A nanobody against the quinol monooxygenase YgiN

The surface that this nanobody covered on YgiN, a quinol monooxygenase from Bacillales, lay where helices meet the strands of a sheet. The structures were computed rather than measured, as was every verdict on whether a mutation strengthened, weakened or preserved binding.

Target sequence: MSKYSLLGKFTVQEGKRDTLTDILLKAAESMMNLDECQIYLVNISEVELNTVYVYEVWRDEEAHQASLTLEATQTLIKRAKPIITGMERICTLKTVGGKGV

Starting nanobody: EVQLVESGGGLVQPGGSLRLSCAASGRTDSIFAIGWFRQAPGQEREFVALILIYYGYTDYSDSAKGRFTISRDNAKNTVYLQMNSLKPEDTGVYFCAADLLGSEDYDYWGQGTQVTVSS

Here is the predicted structure of the unmutated complex.
């Protein structure tokens, strides 16, 4: 019933935020074909100029873990890893309902 | 920069268990993955298991699957390798290594810890 959600923070090399955003938006496009992923949002801040936040909602944790084996996901990771300087999972959440889910 | 220190090796009988620890310090927020590798005398270093720190995803070599479990204690910046059902073939020096963000390969290695499985 409840869903598996997470908010991640990615710190990126100066001048590379648009590049990371483009990489992550391509990942979001690949998630459109994956029913297990209900929300995949790429967010930027007007204050934190070298960060990107990603909010994800998955059917369950197993579905999220399985997505990491997909070729599209591994391609995303390979492209993003060289330009990211930090990765932090801000929180992992149990989504109990709401608009859009 | 990152420093890695392994511990937990020792001598065990076949069928026994050991838990190895890899304590990370320094810029631990830059760690993409921690991997465990092992090397027997006269052999190439071989992959055993990995964990992607942000994602929690784990993967194992064929020889480790079903017997070994990699895990992490976020509060301690420590990655564990629980090794069960040990065989003489598992004997070797076990290294943890860090694959850092902004690089393409494992660049930081611990000193290694000896595991000996012998009756």
């Amino acid at each position: 019933m409840s869903k598996y959600s997470l908010l991640g923070k990615f710190t990126v090399q100066e001048g590379k935020r648009d590049t990371l955003t483009d990489i992550l938006l391509k990942a979001a496009e690949s998630m459109m074909n994956l029913d297990e992923c209900q929300i995949y949002l790429v967010n930027i801040s007007e204050v934190e100029l070298n960060t990107v936040y990603v909010y994800e909602v998955w059917r369950d944790e197993e579905a999220h873990q399985a997505s990491l084996t997909l070729e599209a996901t591994q391609t995303l990771i390979k492209r993003a890893k060289p330009i990211i300087t930090g990765m932090e999972r801000i929180c992992t959440l149990k989504t109990v309902g709401g608009k859009g889910v | 920069e990152v420093q890695l220190v392994e511990s937990g090796g020792g001598l065990v009988q076949p069928g026994g268990s050991l838990r190895l620890s890899c304590a990370a310090s320094g810029r631990t927020d830059s760690i993409f993955a921690i991997g465990w590798f092992r090397q027997a005398p006269g052999q190439e270093r071989e992959f055993v298991a990995l964990i992607l720190i942000y994602y929690g995803y784990t993967d194992y070599s064929d020889s480790a699957k079903g017997r070994f479990t990699i895990s992490r204690d976020n509060a301690k910046n420590t990655v564990y390798l629980q090794m069960n059902s040990l065989k003489p073939e598992d004997t070797g020096v076990y290294f943890c290594a860090a694959d850092l963000l902004g690089s393409e390969d494992y660049d930081y290695w611990g000193q290694g810890t000896q595991v000996t499985v012998s009756s």

Numbering is sequential along each chain and follows no antibody scheme. Every trial mutated the incumbent, the best design up to that point, and was compared with it.

The first trial assessed the p.Ser30Gly, p.Tyr57Asn and p.Leu100Phe variant, whose predicted binding was weaker than that of the starting design. In CDR1, Ser30 had only grazed target Thr85; in CDR2, Tyr57 had rested against target Leu68 and Thr69; and in CDR3, the Leu100 backbone had hydrogen-bonded to target Lys81. The variant could not be placed reliably, leaving the cause open, and the starting design stayed.

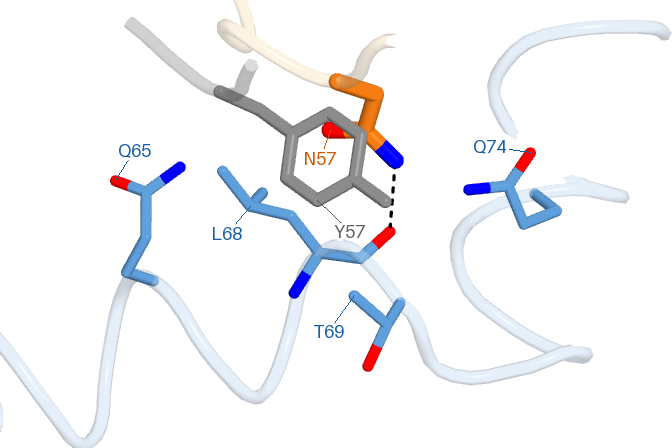
The site of p.Tyr57Asn, with the old side chain gray, the new one orange, and target Gln65, Leu68, Thr69 and Gln74 blue. These views use one predicted model apiece and draw its polar contacts as dashes; the description keeps to bonds found in a majority of the models.

Following p.Phe32Tyr, p.Tyr54Arg and p.Glu104Val, the nanobody was predicted to bind far more weakly. Phe32 in CDR1 had lain against the target's helical Ile77 and Lys81, while Glu104 in CDR3 was peripheral. Tyr54 in CDR2 had covered target Gly8, Phe10, Met87, Glu88 and Arg89 on the strands. Putting a charge there was a plausible culprit, but no dependable model emerged, and all three mutations were dropped.

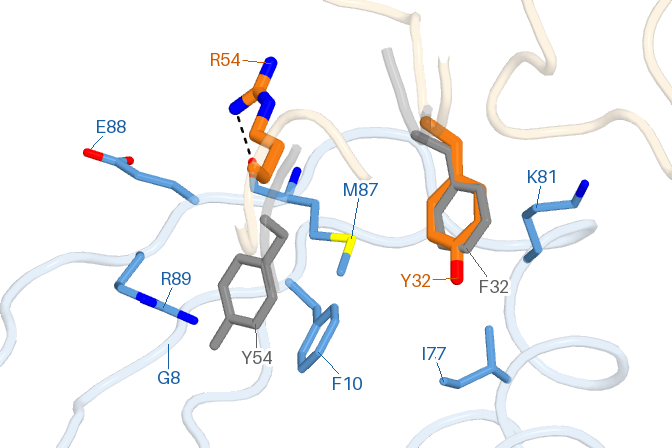
The p.Tyr54Arg and p.Phe32Tyr mutations, with target Phe10, Ile77, Lys81, Met87 and Arg89.

In the next trial, p.Phe32Tyr with p.Tyr55Trp raised predicted binding. Tyr32 kept the contacts with target Ile77 and Lys81. In CDR2, Trp55 retained target Leu68, Ile77 and Met87 and also reached Phe10, suggesting that the larger ring filled the hydrophobic space between helices and sheet better. Its backbone hydrogen bond switched from target Gln65 to Arg89. Binder Leu52 met target Ile77 and binder Gly56 bonded to target Gln65, while binder Leu100 and Gly102 lost their backbone bonds to target Lys81. Both mutations were carried forward, their separate effects unresolved.

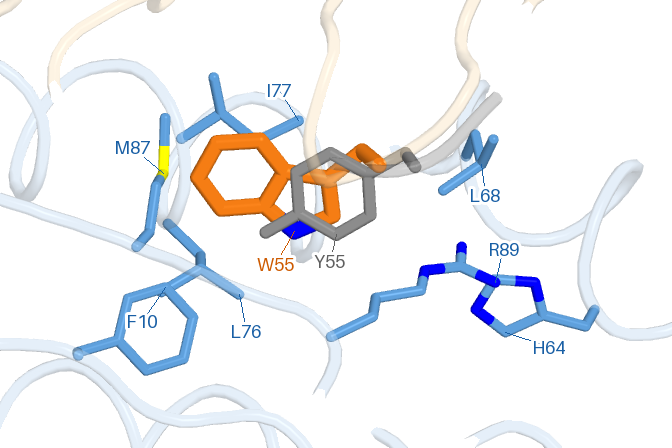
The p.Tyr55Trp mutation among target Phe10, Leu68, Ile77, Met87 and Arg89.

There was reason to expect that p.Asp99Glu made binding stronger. This CDR3 position formed a salt bridge with target Lys81 both before and after. The extra methylene may have let the carboxylate meet the lysine at a more comfortable distance or angle. Glu99 joined the incumbent.

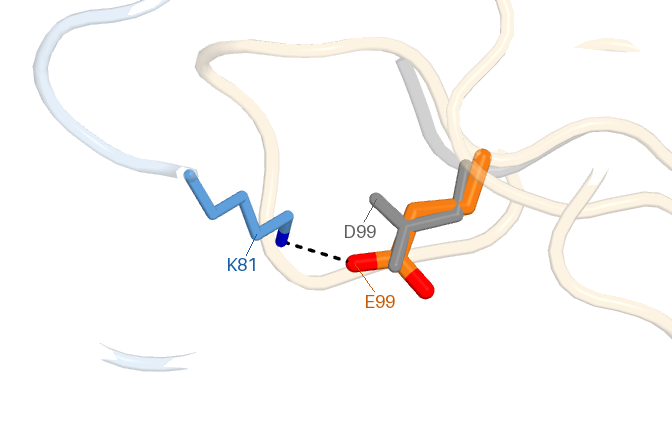
The p.Asp99Glu mutation beside target Lys81.

Versus the incumbent, p.Tyr54Asp was computed to bind far worse and was discarded. The tyrosine had spread across the target's strands, hydrogen-bonding to Arg89 through both backbone and side chain. The variant had no trustworthy placement, but a short carboxylate would presumably cover target Phe10 and Met87 poorly and be costly to bury.

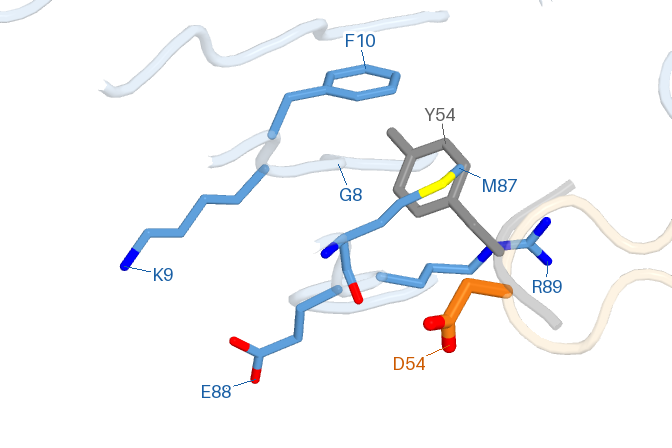
The p.Tyr54Asp mutation with target Gly8, Phe10, Met87, Glu88 and Arg89.

Introduced into the incumbent, p.Ser30Leu and p.Trp55Ala produced a large loss in predicted binding. Ser30 had lacked a stable contact, and Leu30 merely brushed target Thr85. Where Trp55 had nestled among target Phe10, Leu68, Ile77 and Met87, alanine made only glancing contacts. Binder Tyr32 picked up target Met87, but the space vacated by the indole probably mattered more. Neither mutation was kept.

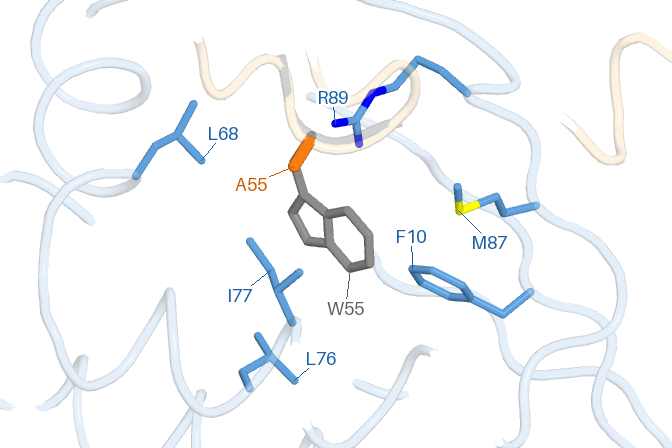
The p.Trp55Ala mutation with target Phe10, Leu68, Ile77 and Met87.

Next came the p.Glu99Ala variant, whose modelled binding was weaker than the incumbent's. The salt bridge to target Lys81 disappeared, and alanine found no lasting contact in its place. As a lone mutation, it argued that the charge pair was useful, and Glu99 stayed.

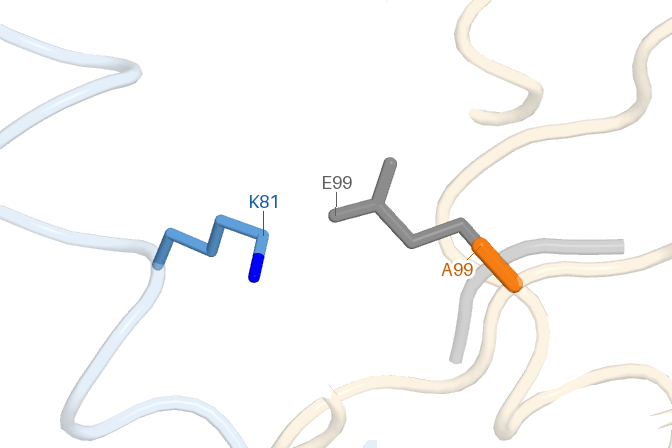
The p.Glu99Ala mutation beside target Lys81.

After p.Tyr32Phe, p.Tyr57Ile and p.Glu104Asp, the nanobody was predicted to bind more strongly. The restored Phe32 still lay against target Ile77 and Lys81, Ile57 took over the contact with target Leu68, and Asp104 skimmed target Lys81 as the glutamate had. Elsewhere, binder Leu52 lost target Ile77, and binder Gly56 and Ser103 lost their backbone hydrogen bonds to the target. The contacts did not explain the gain, but all three mutations entered the incumbent.

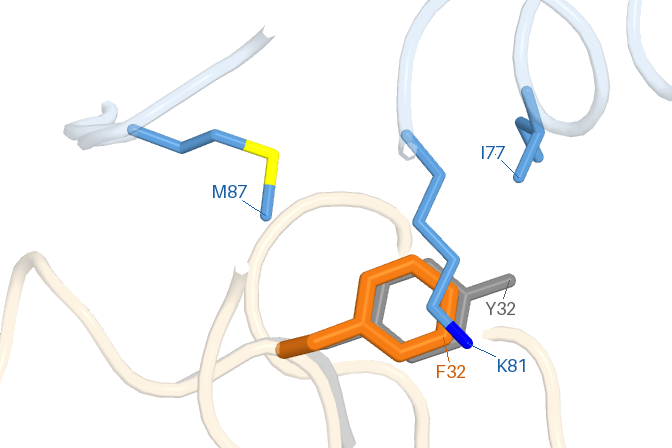
The p.Tyr32Phe mutation with target Ile77, Lys81 and Met87.

Together, p.Trp55Tyr, p.Glu99Asp and p.Asp104Glu lowered predicted binding sharply. Each restored a starting residue. Tyr55 no longer reached target Phe10, Asp99 kept the salt bridge to target Lys81, and Glu104 remained marginal. Hydrogen bonds gained from binder Arg27 to the target Thr85 backbone and from the binder Ser103 backbone to target Lys81 did not compensate. The result fitted a preference for Trp55 and Glu99, without isolating either, and the incumbent stood.

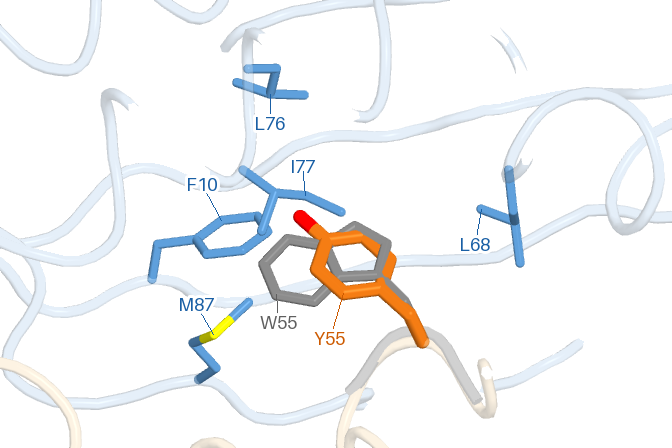
The p.Trp55Tyr mutation with target Phe10, Leu68, Ile77 and Met87.

The calculation gave reason to expect that p.Tyr54Ile made binding far weaker. Tyrosine's broad contact with the target's strands gave way to a complex that could not be modelled with confidence. Hydrophobicity alone was apparently insufficient, perhaps because a branched side chain cannot reproduce the reach and flat face of a ring. Tyr54 was retained.

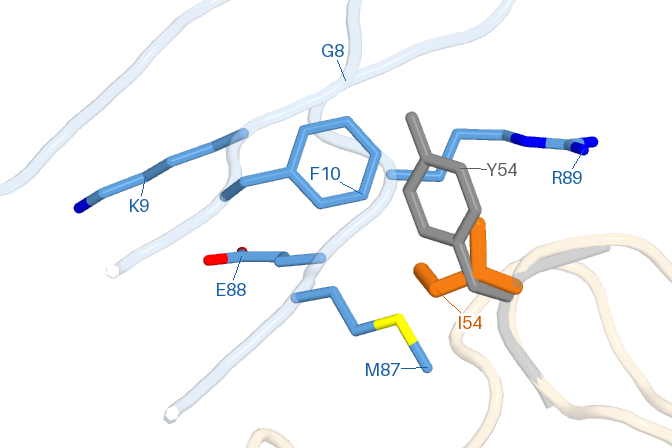
The p.Tyr54Ile mutation with target Gly8, Phe10, Met87, Glu88 and Arg89.

Compared with the incumbent, the p.Phe32Ile and p.Tyr54His variant was predicted to bind far worse and was set aside. It altered both the ring against the target's helix and the ring over its strands, and no reliable arrangement was found. Histidine is aromatic but smaller and more polar than tyrosine, and isoleucine lacks phenylalanine's flat surface, so either could have contributed.

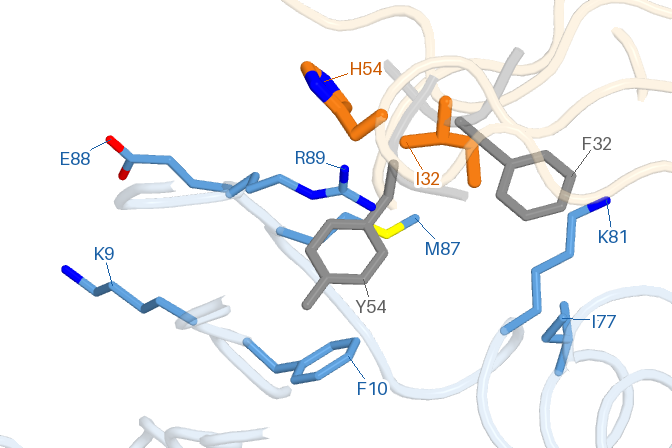
The p.Tyr54His and p.Phe32Ile mutations, with target Phe10, Ile77, Lys81, Met87 and Arg89.

Placed in the incumbent, p.Leu101Asp produced a large loss in computed binding. The CDR3 leucine had lain along target Ile84, Thr85, Gly86 and Met87; aspartate kept all but Met87. Binder Asp29 also lost its backbone bond with that methionine, and binder Phe32 lost target Ile77. A charge on this largely nonpolar patch seemed to unsettle CDR1 as well, and Leu101 stayed.

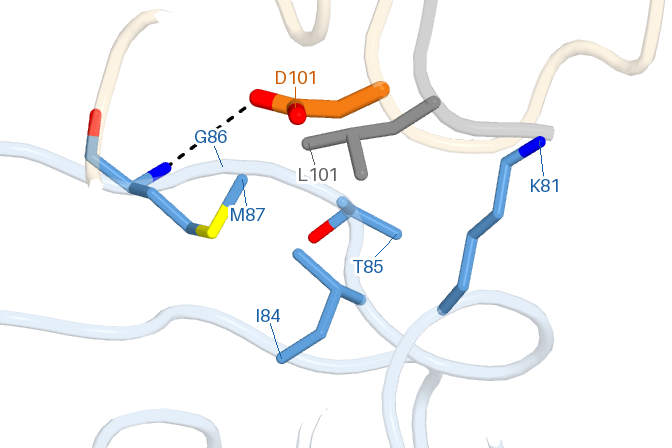
The p.Leu101Asp mutation with target Lys81, Ile84, Thr85, Gly86 and Met87.

For the p.Asp29Ile variant, predicted binding was about on par with the incumbent's. This CDR1 position kept its backbone-to-backbone hydrogen bond with target Met87. Isoleucine added contact with target Glu88, and binder Asp104 gained a salt bridge to target Lys81, but these additions brought no clear benefit, and the mutation was not adopted.

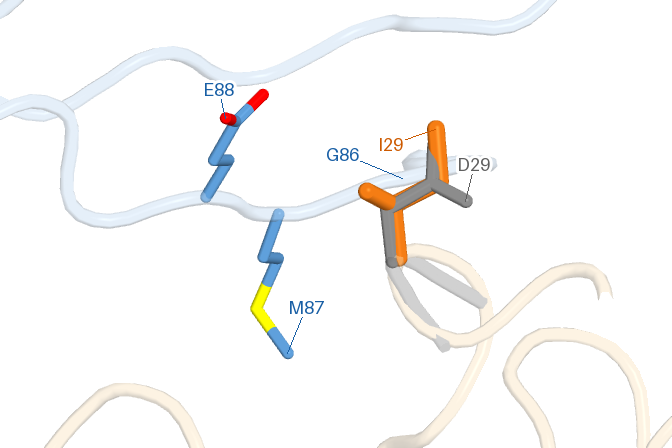
The p.Asp29Ile mutation with target Gly86, Met87 and Glu88.

In the following trial, p.Tyr54Lys lowered modelled binding greatly and was rejected. With no credible placement, its new contacts were unknown. A flexible cation was probably a poor substitute for the ring over target Phe10 and Met87, even with target Glu88 nearby as a possible partner.

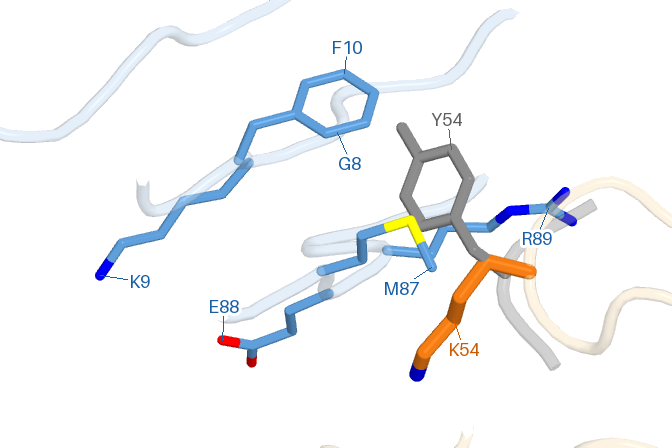
The p.Tyr54Lys mutation with target Gly8, Phe10, Met87, Glu88 and Arg89.

There were grounds to expect that p.Ser30Ala, p.Tyr54Arg and p.Leu101Ile together made binding far weaker. Ser30 had hardly met target Thr85, whereas Tyr54 and Leu101 had both lain broadly along the strands. The variant's position on the target was uncertain. Given the single mutations at position 54, losing the tyrosine could have sufficed, so little was learned about the other two changes. None was kept.

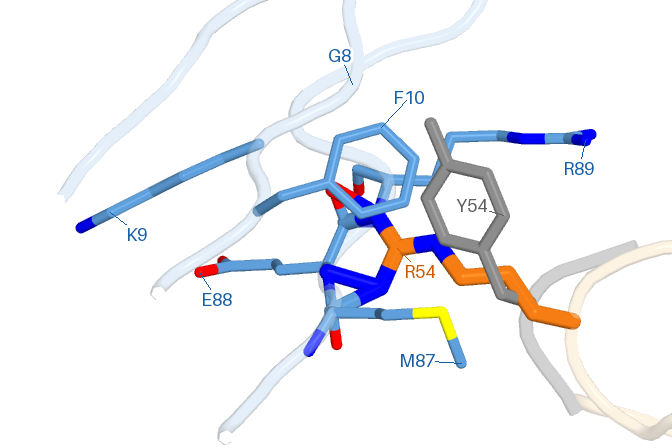
The p.Tyr54Arg mutation with target Gly8, Phe10, Met87, Glu88 and Arg89.

Against the incumbent, p.Asp29Ser was predicted to bind about equally well. Serine preserved the main-chain hydrogen bond with target Met87, as isoleucine had, which suggested that this position contributed chiefly through its backbone. Asp29 remained.

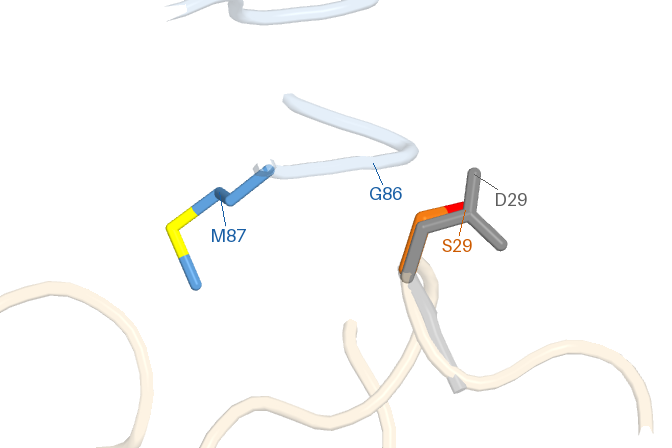
The p.Asp29Ser mutation with target Gly86 and Met87.

Introducing p.Phe32Pro into the incumbent produced a large loss in predicted binding. Phenylalanine had leaned on target Ile77 and Lys81, and the proline variant yielded no convincing complex. Proline both removes the aromatic surface and constrains the backbone, so lost packing, a distorted CDR1 or both may have been responsible. The incumbent was unchanged.

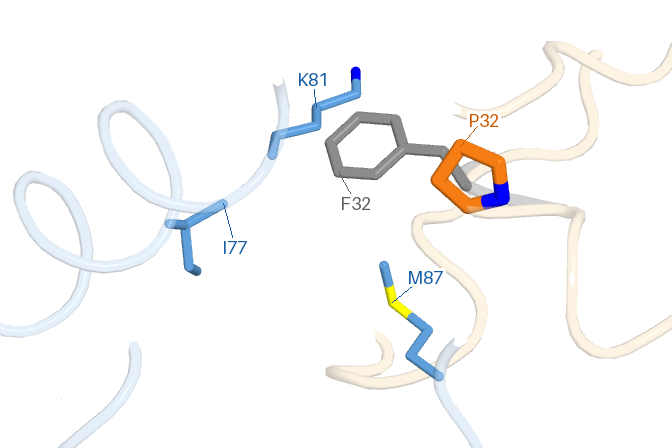
The p.Phe32Pro mutation with target Ile77, Lys81 and Met87.

The best design overall was the one from the eighth trial, differing from the start by p.Tyr55Trp, p.Tyr57Ile, p.Asp99Glu and p.Glu104Asp. Its interface was modelled with confidence, and its predicted binding was far better than the starting nanobody's.

Final sequence: EVQLVESGGGLVQPGGSLRLSCAASGRTDSIFAIGWFRQAPGQEREFVALILIYWGITDYSDSAKGRFTISRDNAKNTVYLQMNSLKPEDTGVYFCAAELLGSDDYDYWGQGTQVTVSS

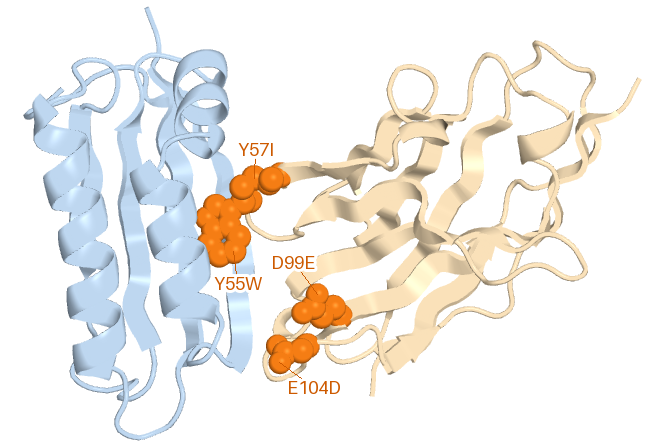
The whole final complex, with the target pale blue, the binder pale orange and the side chains that differ from the start as orange spheres.

For this target, the predictions favored an aromatic core supplied by CDR2. Binder Tyr54 covered the strands around target Phe10, Met87 and Arg89, and binder Trp55 spanned from target Phe10 and Met87 to the helical Leu68 and Ile77, although tryptophan's advantage was only seen alongside other mutations. Around that core they favored a nonpolar Leu101 along target Ile84 to Met87, and an acid at binder position 99, preferably glutamate, to pair with target Lys81. Every incumbent had phenylalanine or tyrosine at position 32, against target Ile77 and Lys81. Binder Ile57 and Asp104 were compatible but of unproven individual value, and position 29 tolerated quite different side chains while its backbone bond persisted.

The changes to avoid, on these predictions, were replacing binder Tyr54 with a charged or aliphatic residue, shrinking Trp55, removing the acid at 99, or putting aspartate at 101 or proline at 32.